Researcher: The target is a GrpB family protein from Spirosoma agri.

Target sequence: MLTVFEGVALAIQHIGSTAVEGLSAKPIIDIAINIQTLPIDDDILNQLARCGYKERVNRLGPEQAVYVKGTEEMETHILHIIPVGNPDWHNKIRFRDHLRNHPASRTLYEQIKQELSRQYITDRGSYTKGKEPFIRQVLSINPG

Starting nanobody: EVQLVESGGGLVQAGGSLRLSCVASGITISDNILAWYRQPPGNERDWVATIFRDVGGYADSVKGRFTVSRDNAKNTLYLQMNSLEPEDTATYYCWDLQNEIWGQGTLVTVSS

Structure prediction before any mutation:
Amino acid sequence: MLTVFEGVALAIQHIGSTAVEGLSAKPIIDIAINIQTLPIDDDILNQLARCGYKERVNRLGPEQAVYVKGTEEMETHILHIIPVGNPDWHNKIRFRDHLRNHPASRTLYEQIKQELSRQYITDRGSYTKGKEPFIRQVLSINPG
Amino acid sequence: EVQLVESGGGLVQAGGSLRLSCVASGITISDNILAWYRQPPGNERDWVATIFRDVGGYADSVKGRFTVSRDNAKNTLYLQMNSLEPEDTATYYCWDLQNEIWGQGTLVTVSS
């Protein structure tokens, strides 16, 4: 699927809501790609562009690169390119795994997303920021 | 010492209502993910409801009949149970996800 990153990716993981069986979600595929360092080589950038990916700028988080395929109205794929040392790599995987293993958290997250979607129909920034408190609480759980 | 203490259980006729309480001590519950579970006699614990801040999620078997809520000033989680059925008979437990602790449980018996 992402042969573009062959030889540079340390790991590739399906993350986000579509990576959790039984969780209602928009059909957007989130992929996390662990790499040694940013920026991405120009060869890879050119191949991403040929596949219809565009960089999303104006990010509000730890340093990483985000590429989106599809239209603004109908995004289909989001690539999260996360360098070694950025904790978001482990955080995205831990959140996915928690939802996979805890039906109660999965159902609650689904309700949170439905409320945010209704409240912020066209405001992606507020929608995304509205999810952060729940995600933060899940990630604060100490593995005993 | 961290404790969760449930109360409000008892015997109630089918169609009746009960309100369960879970008082936390040794922790502040304000941003914790909290849940109610129940254990019917001779069965495993089943998830009932979960709450984070003001958003609740419910098992299909209790949707529309049960409401989970919280009062942060009293450090208390609630479960309002309406239209009770004999199948709701169980020991009810509260659960704090962050601290991975259970309460002692409170018995609810629904007679036909």
């Amino acid at each position: 699927m992402l042969t573009v990153f062959e030889g540079v990716a340390l790991a590739i993981q399906h993350i986000g809501s579509t990576a959790v069986e039984g969780l209602s979600a928009k059909p957007i595929i989130d992929i996390a790609i662990n790499i040694q360092t940013l920026p991405i080589d120009d060869d890879i950038l050119n191949q991403l562009a040929r596949c219809g990916y565009k960089e999303r700028v104006n990010r509000l988080g730890p340093e990483q690169a985000v590429y989106v395929k599809g239209t603004e109205e109908m995004e289909t794929h989001i690539l999260h390119i996360i360098p070694v040392g950025n904790p978001d790599w482990h955080n995205k995987i831990r959140f996915r795994d928690h939802l996979r293993n805890h039906p109660a958290s999965r159902t609650l997250y689904e309700q949170i997303k439905q409320e945010l979607s209704r409240q912020y129909i066209t405001d992606r920034g507020s929608y995304t920021k509205g999810k952060e408190p729940f995600i933060r609480q899940v990630l604060s759980i100490n593995p005993g | 010492e961290v404790q969760l203490v449930e109360s409000g259980g008892g015997l109630v006729q089918a169609g009746g209502s009960l309100r369960l309480s879970c008082v936390a001590s040794g922790i502040t519950i304000s941003d914790n993910i909290l849940a109610w579970y129940r254990q019917p006699p001779g069965n495993e614990r089943d998830w009932v409801a979960t709450i984070f801040r003001d958003v609740g999620g419910y098992a299909d078997s209790v949707k529309g009949r049960f409401t989970v809520s919280r009062d942060n000033a009293k450090n208390t989680l609630y479960l309002q149970m309406n239209s009770l059925e004999p199948e709701d008979t169980a020991t009810y437990y509260c659960w704090d996800l962050q601290n991975e602790i259970w309460g002692q449980g409170t018995l609810v018996t629904v007679s036909s």

Modeller: Every structure and binding outcome here is a computed prediction, not a measurement.

Researcher: Numbering sequentially along each chain, what comes of giving the binder serine in place of Gly56 and threonine in place of Tyr58?

Modeller: It ranks higher and becomes the current lead. Both CDR2 positions stay peripheral, 56 grazing target Leu108 and Gln111, and 58 grazing target Thr107, so the contacts don't explain the gain.

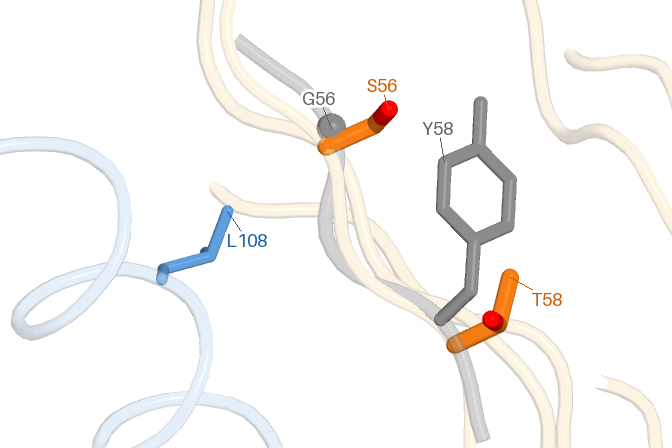
Binder Ser56 and Thr58 with target Leu108, showing old side chains gray, new ones orange and the target blue. These views use one predicted model apiece and draw its polar contacts as dashes; the text goes by what most predictions agree on, which may be fewer bonds.

Researcher: What about methionine in place of Phe52 and asparagine in place of Val55?

Modeller: That ranks far lower, with no reliable pose. In the current lead, Phe52 rests against target Leu108, Pro133, Phe134 and Gln137, and Val55 against target Leu108, Gln111 and Ile112. A flexible chain and an amide may cover this largely hydrophobic patch poorly.

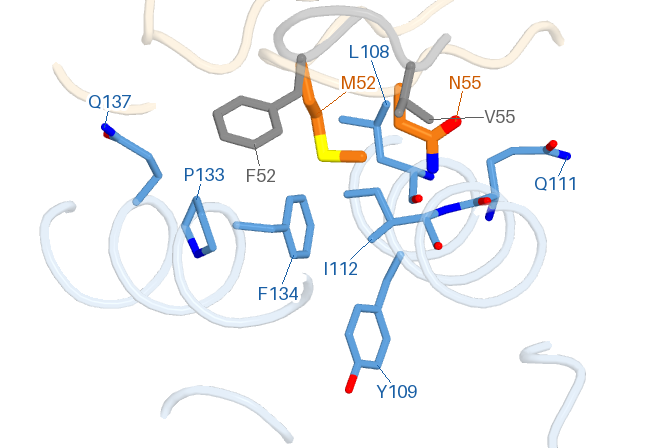
Binder Met52 and Asn55, overlaid on the earlier pose, with target Leu108, Ile112 and Phe134.

Researcher: And tyrosine in place of Phe52, with arginine in place of Leu97?

Modeller: It is predicted to bind worse, and its placement is uncertain. Binder Leu97 had packed against target His98 and Ile141. Burying a charge there could be costly, as could burying tyrosine's hydroxyl.

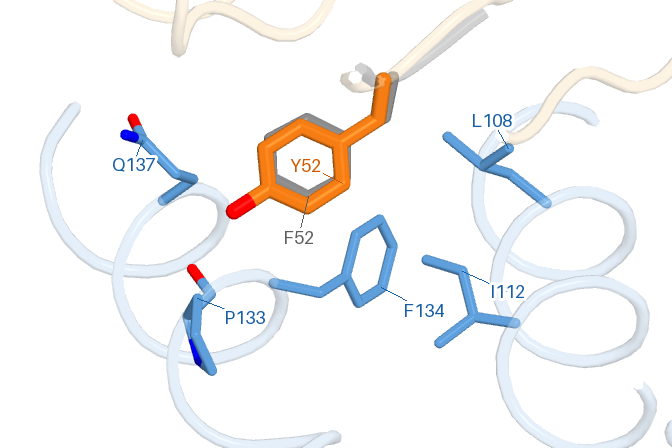
Binder Tyr52 with target Leu108, Pro133 and Phe134.

Researcher: Suppose we put serine in place of Asp31, histidine in place of Ile33, methionine in place of Val55 and isoleucine in place of Leu97?

Modeller: We get a far poorer predicted binder, without a trustworthy pose. Binder Ile33 had lain against target Leu108 and Phe134, which may disfavor polar histidine, but no edit is isolated.

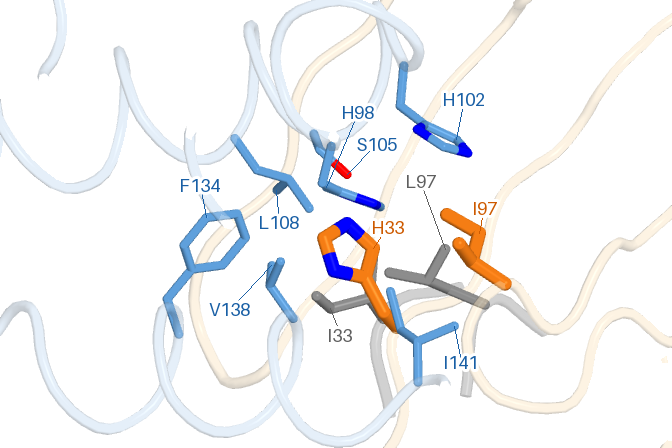
Binder His33 and Ile97, overlaid on the earlier pose, with target His98, Phe134 and Ile141.

Researcher: How about methionine in place of Val55, serine in place of Thr58, tryptophan in place of Leu97 and asparagine in place of Gln98?

Modeller: It ranks far lower and cannot be placed reliably. Binder Gln98 had hydrogen-bonded to target Gln137. The shorter asparagine might not reach, and tryptophan might crowd leucine's site.

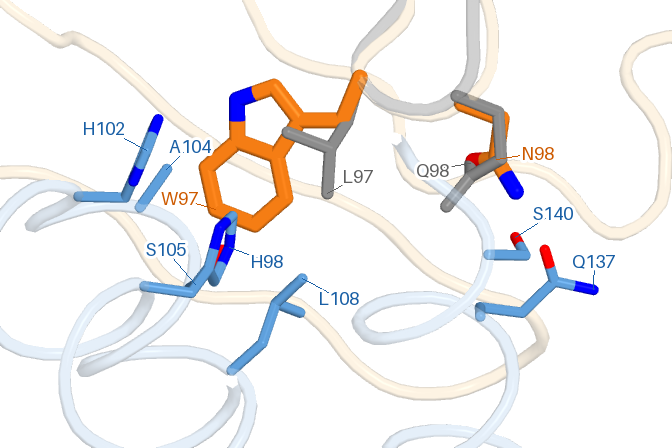
Binder Trp97 and Asn98, overlaid on the earlier pose, with target His98 and Gln137.

Researcher: What follows from asparagine in place of Asp31 and glutamine in place of Glu100?

Modeller: This is a better predicted binder, and becomes the current lead. Position 31 keeps its backbone hydrogen bond to target Gln137, and 100 still meets target Ile141. Binder Gln98 gains a hydrogen bond to target Ser140. Neutral amides may suit these uncharged neighbors better than acids.

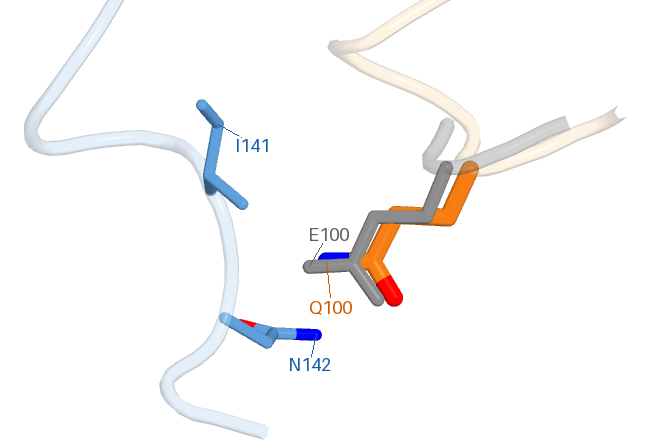
Binder Gln100 with target Ile141 and Asn142.

Researcher: And aspartate in place of Ile33, with threonine in place of Ser56?

Modeller: That ranks lower. The pose changes, and Asp33 finds no stable partner, whereas isoleucine met target Phe134. Thr56 keeps serine's glancing contacts, so lost hydrophobic packing at 33 seems the likelier cause.

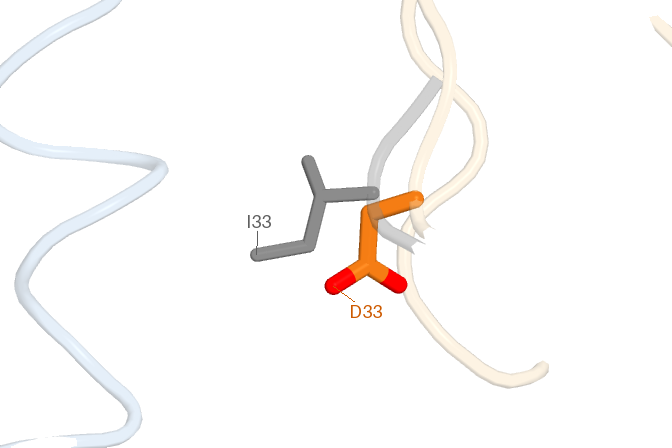
Binder Asp33, with the old binder overlaid on the new pose.

Researcher: What of asparagine in place of Ser56, asparagine in place of Gly57, threonine in place of Leu97 and isoleucine in place of Gln100?

Modeller: It is predicted to bind far worse, and sits differently. Both edited CDR3 residues leave target Ile141: Thr97 moves to target Ile112, and Ile100 to target Glu115, Leu116 and Gln119. Binder Asn57 reaches target Ser140 while position 56 loses touch. The new contacts apparently don't compensate.

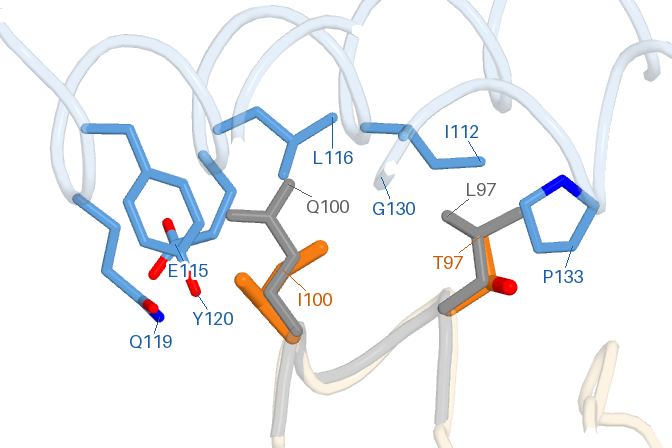
Binder Ile100 and Thr97 with target Ile112, Glu115 and Gln119, the old binder overlaid on the new pose.

Researcher: How does a trial fare with leucine in place of Ile29, glycine in place of Ser56, alanine in place of Gly57 and glutamate in place of Gln100?

Modeller: It ranks about the same, so the current lead stays. Ala57 adds packing against target Thr107 and Leu108, but Glu100 only skims target Ile141, and binder Phe52 loses target Leu108. Position 29 remains outside the interface. Gains and losses may cancel.

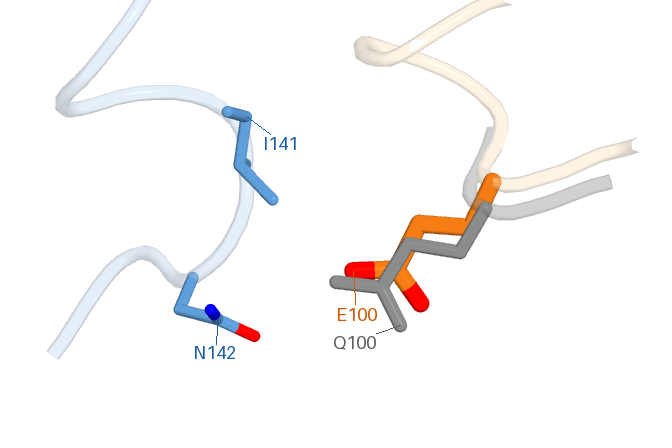
Binder Glu100 with target Ile141 and Asn142.

Researcher: And leucine in place of Asn32, with leucine in place of Ile51?

Modeller: The pair ranks far lower, with no dependable pose. The original residues only brushed target Gln137 and Leu108, respectively, so contacts offer little explanation.

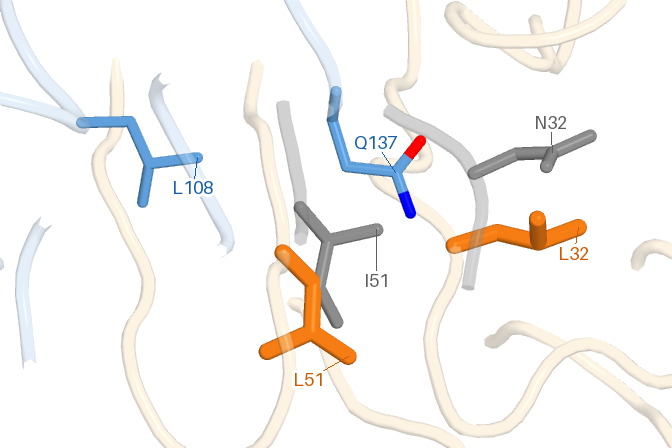
Binder Leu51 and Leu32 with target Leu108 and Gln137.

Researcher: What about aspartate in place of Asn31 and phenylalanine in place of Leu97?

Modeller: That is a far poorer predicted binder, of uncertain placement. Earlier leads accommodated Asp31, so I suspect the ring fits badly between target His98 and Ile141.

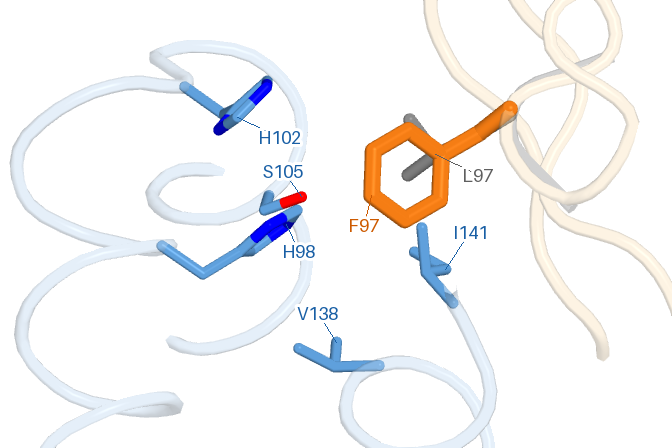
Binder Phe97, overlaid on the earlier pose, with target His98 and Ile141.

Researcher: And tryptophan in place of Phe52, with serine in place of Val55?

Modeller: It ranks lower. In a shifted pose, Trp52 meets target Ile112 and Glu115, away from target Pro133 and Phe134, while Ser55 holds no lasting contact. The bigger ring, the smaller neighbor or both may displace CDR2.

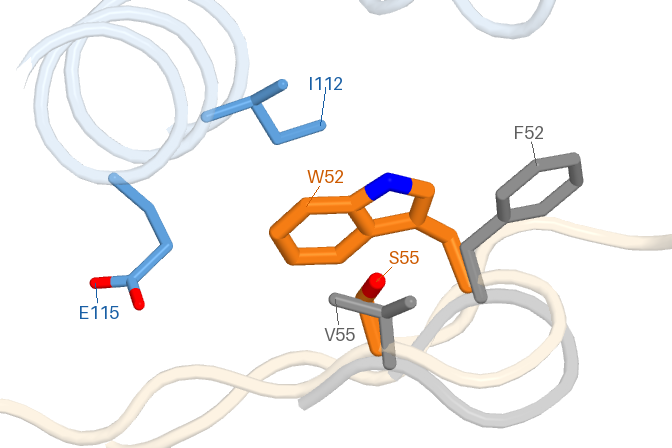
Binder Trp52 and Ser55 with target Ile112 and Glu115, the old binder overlaid on the new pose.

Researcher: Suppose we put phenylalanine in place of Leu97 and isoleucine in place of Gln98?

Modeller: The design is predicted to bind far worse, and its pose is unresolved. A ring at 97 may again disrupt packing against target Ile141, though isoleucine's share is unknown.

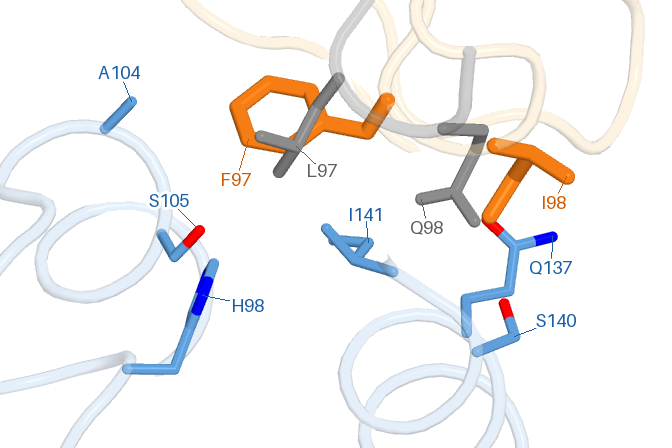
Binder Phe97 and Ile98 with target His98, Gln137 and Ile141.

Researcher: How about glutamine in place of Asn31 and tryptophan in place of Gln98?

Modeller: It ranks far lower, lacking a credible pose. Binder Gln98 had hydrogen-bonded to target Ser140 and the backbone of target Gln137. Tryptophan may be too bulky there, though Gln31 could contribute.

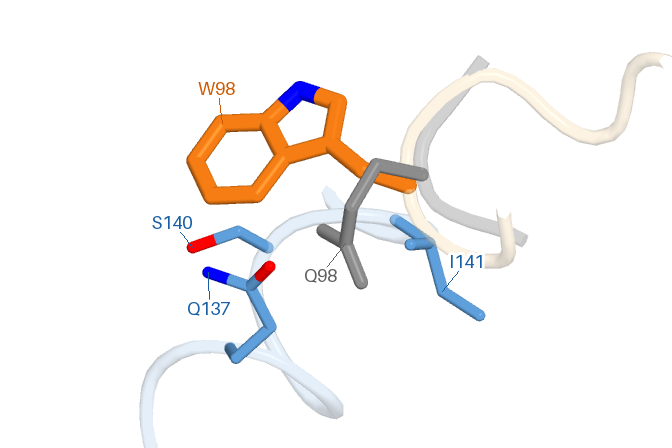
Binder Trp98 with target Gln137, Ser140 and Ile141.

Researcher: What of leucine in place of Asn32, threonine in place of Val55, alanine in place of Gly57 and leucine in place of Gln98?

Modeller: This ranks far higher and becomes the current lead. Thr55, shaped like valine, keeps its packing and adds a hydrogen bond to target Glu115. Ala57's methyl meets target Thr107 and Leu108. Leu98 trades hydrogen bonds for packing against target Gln137 and Ser140, so those bonds appear dispensable. Leu32 only grazes target Gln137, which gains a hydrogen bond from binder Ile33's backbone. No edit earns sole credit, but tolerance of Leu32 points to Leu51 in that pair's earlier setback.

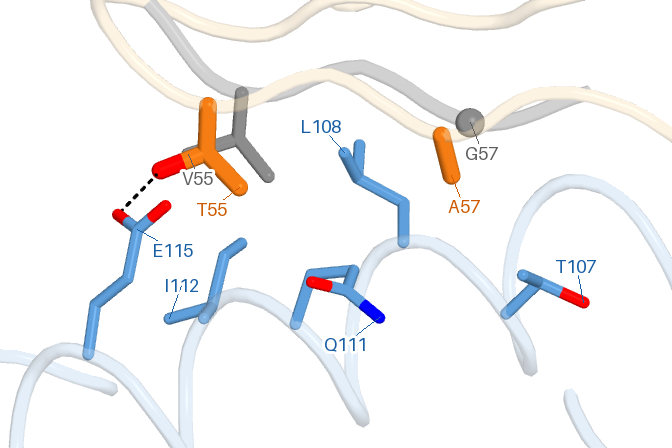
Binder Thr55 and Ala57 with target Thr107, Leu108 and Glu115.

Researcher: And glycine in place of Asn31, with leucine in place of Ile33?

Modeller: It is predicted to bind worse. Both backbone hydrogen bonds to target Gln137 survive, while Leu33 keeps target Phe134 and shifts its other packing from target Gln137 to Leu108. Glycine may loosen CDR1, but the contacts don't settle it.

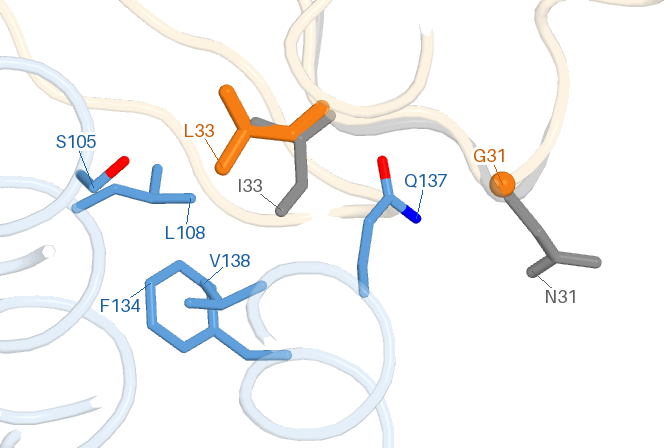
Binder Leu33 and Gly31 with target Leu108, Phe134 and Gln137.

Researcher: Which design is best overall?

Modeller: The current lead, carrying Asn31, Leu32, Thr55, Ser56, Ala57, Thr58, Leu98 and Gln100. It ranks far higher than the start, with moderate confidence in its predicted interface.

Final sequence: EVQLVESGGGLVQAGGSLRLSCVASGITISNLILAWYRQPPGNERDWVATIFRDTSATADSVKGRFTVSRDNAKNTLYLQMNSLEPEDTATYYCWDLLNQIWGQGTLVTVSS

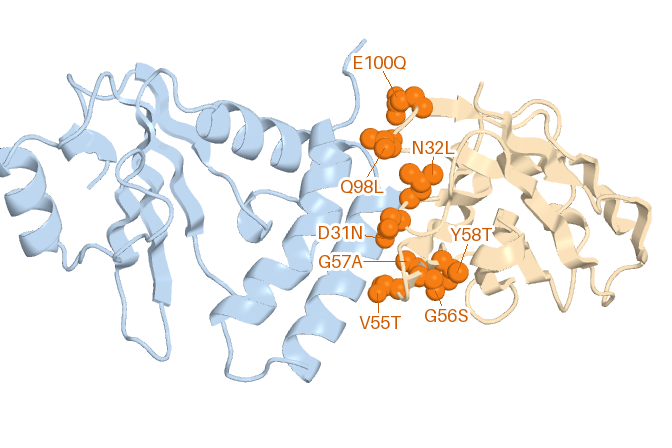
The final complex, target pale blue and binder pale orange, with side chains changed from the start as orange spheres.

Researcher: What does this target want from a binder?

Modeller: The predictions favor snug, mostly uncharged packing on its helices. Keep binder Ile33 and Phe52 against target Phe134, Leu97 against target Ile141, and framework Trp47 against target Ala104 and Thr107. They also favor, in combination, threonine at 55 to pack and hydrogen-bond with target Glu115, a small alanine at 57, leucine at 98, and neutral amides at 31 and 100.

They disfavor aromatic or charged residues at binder position 97, polar ones at 33, and the tested replacements for Phe52, though each warning rests on edits made together.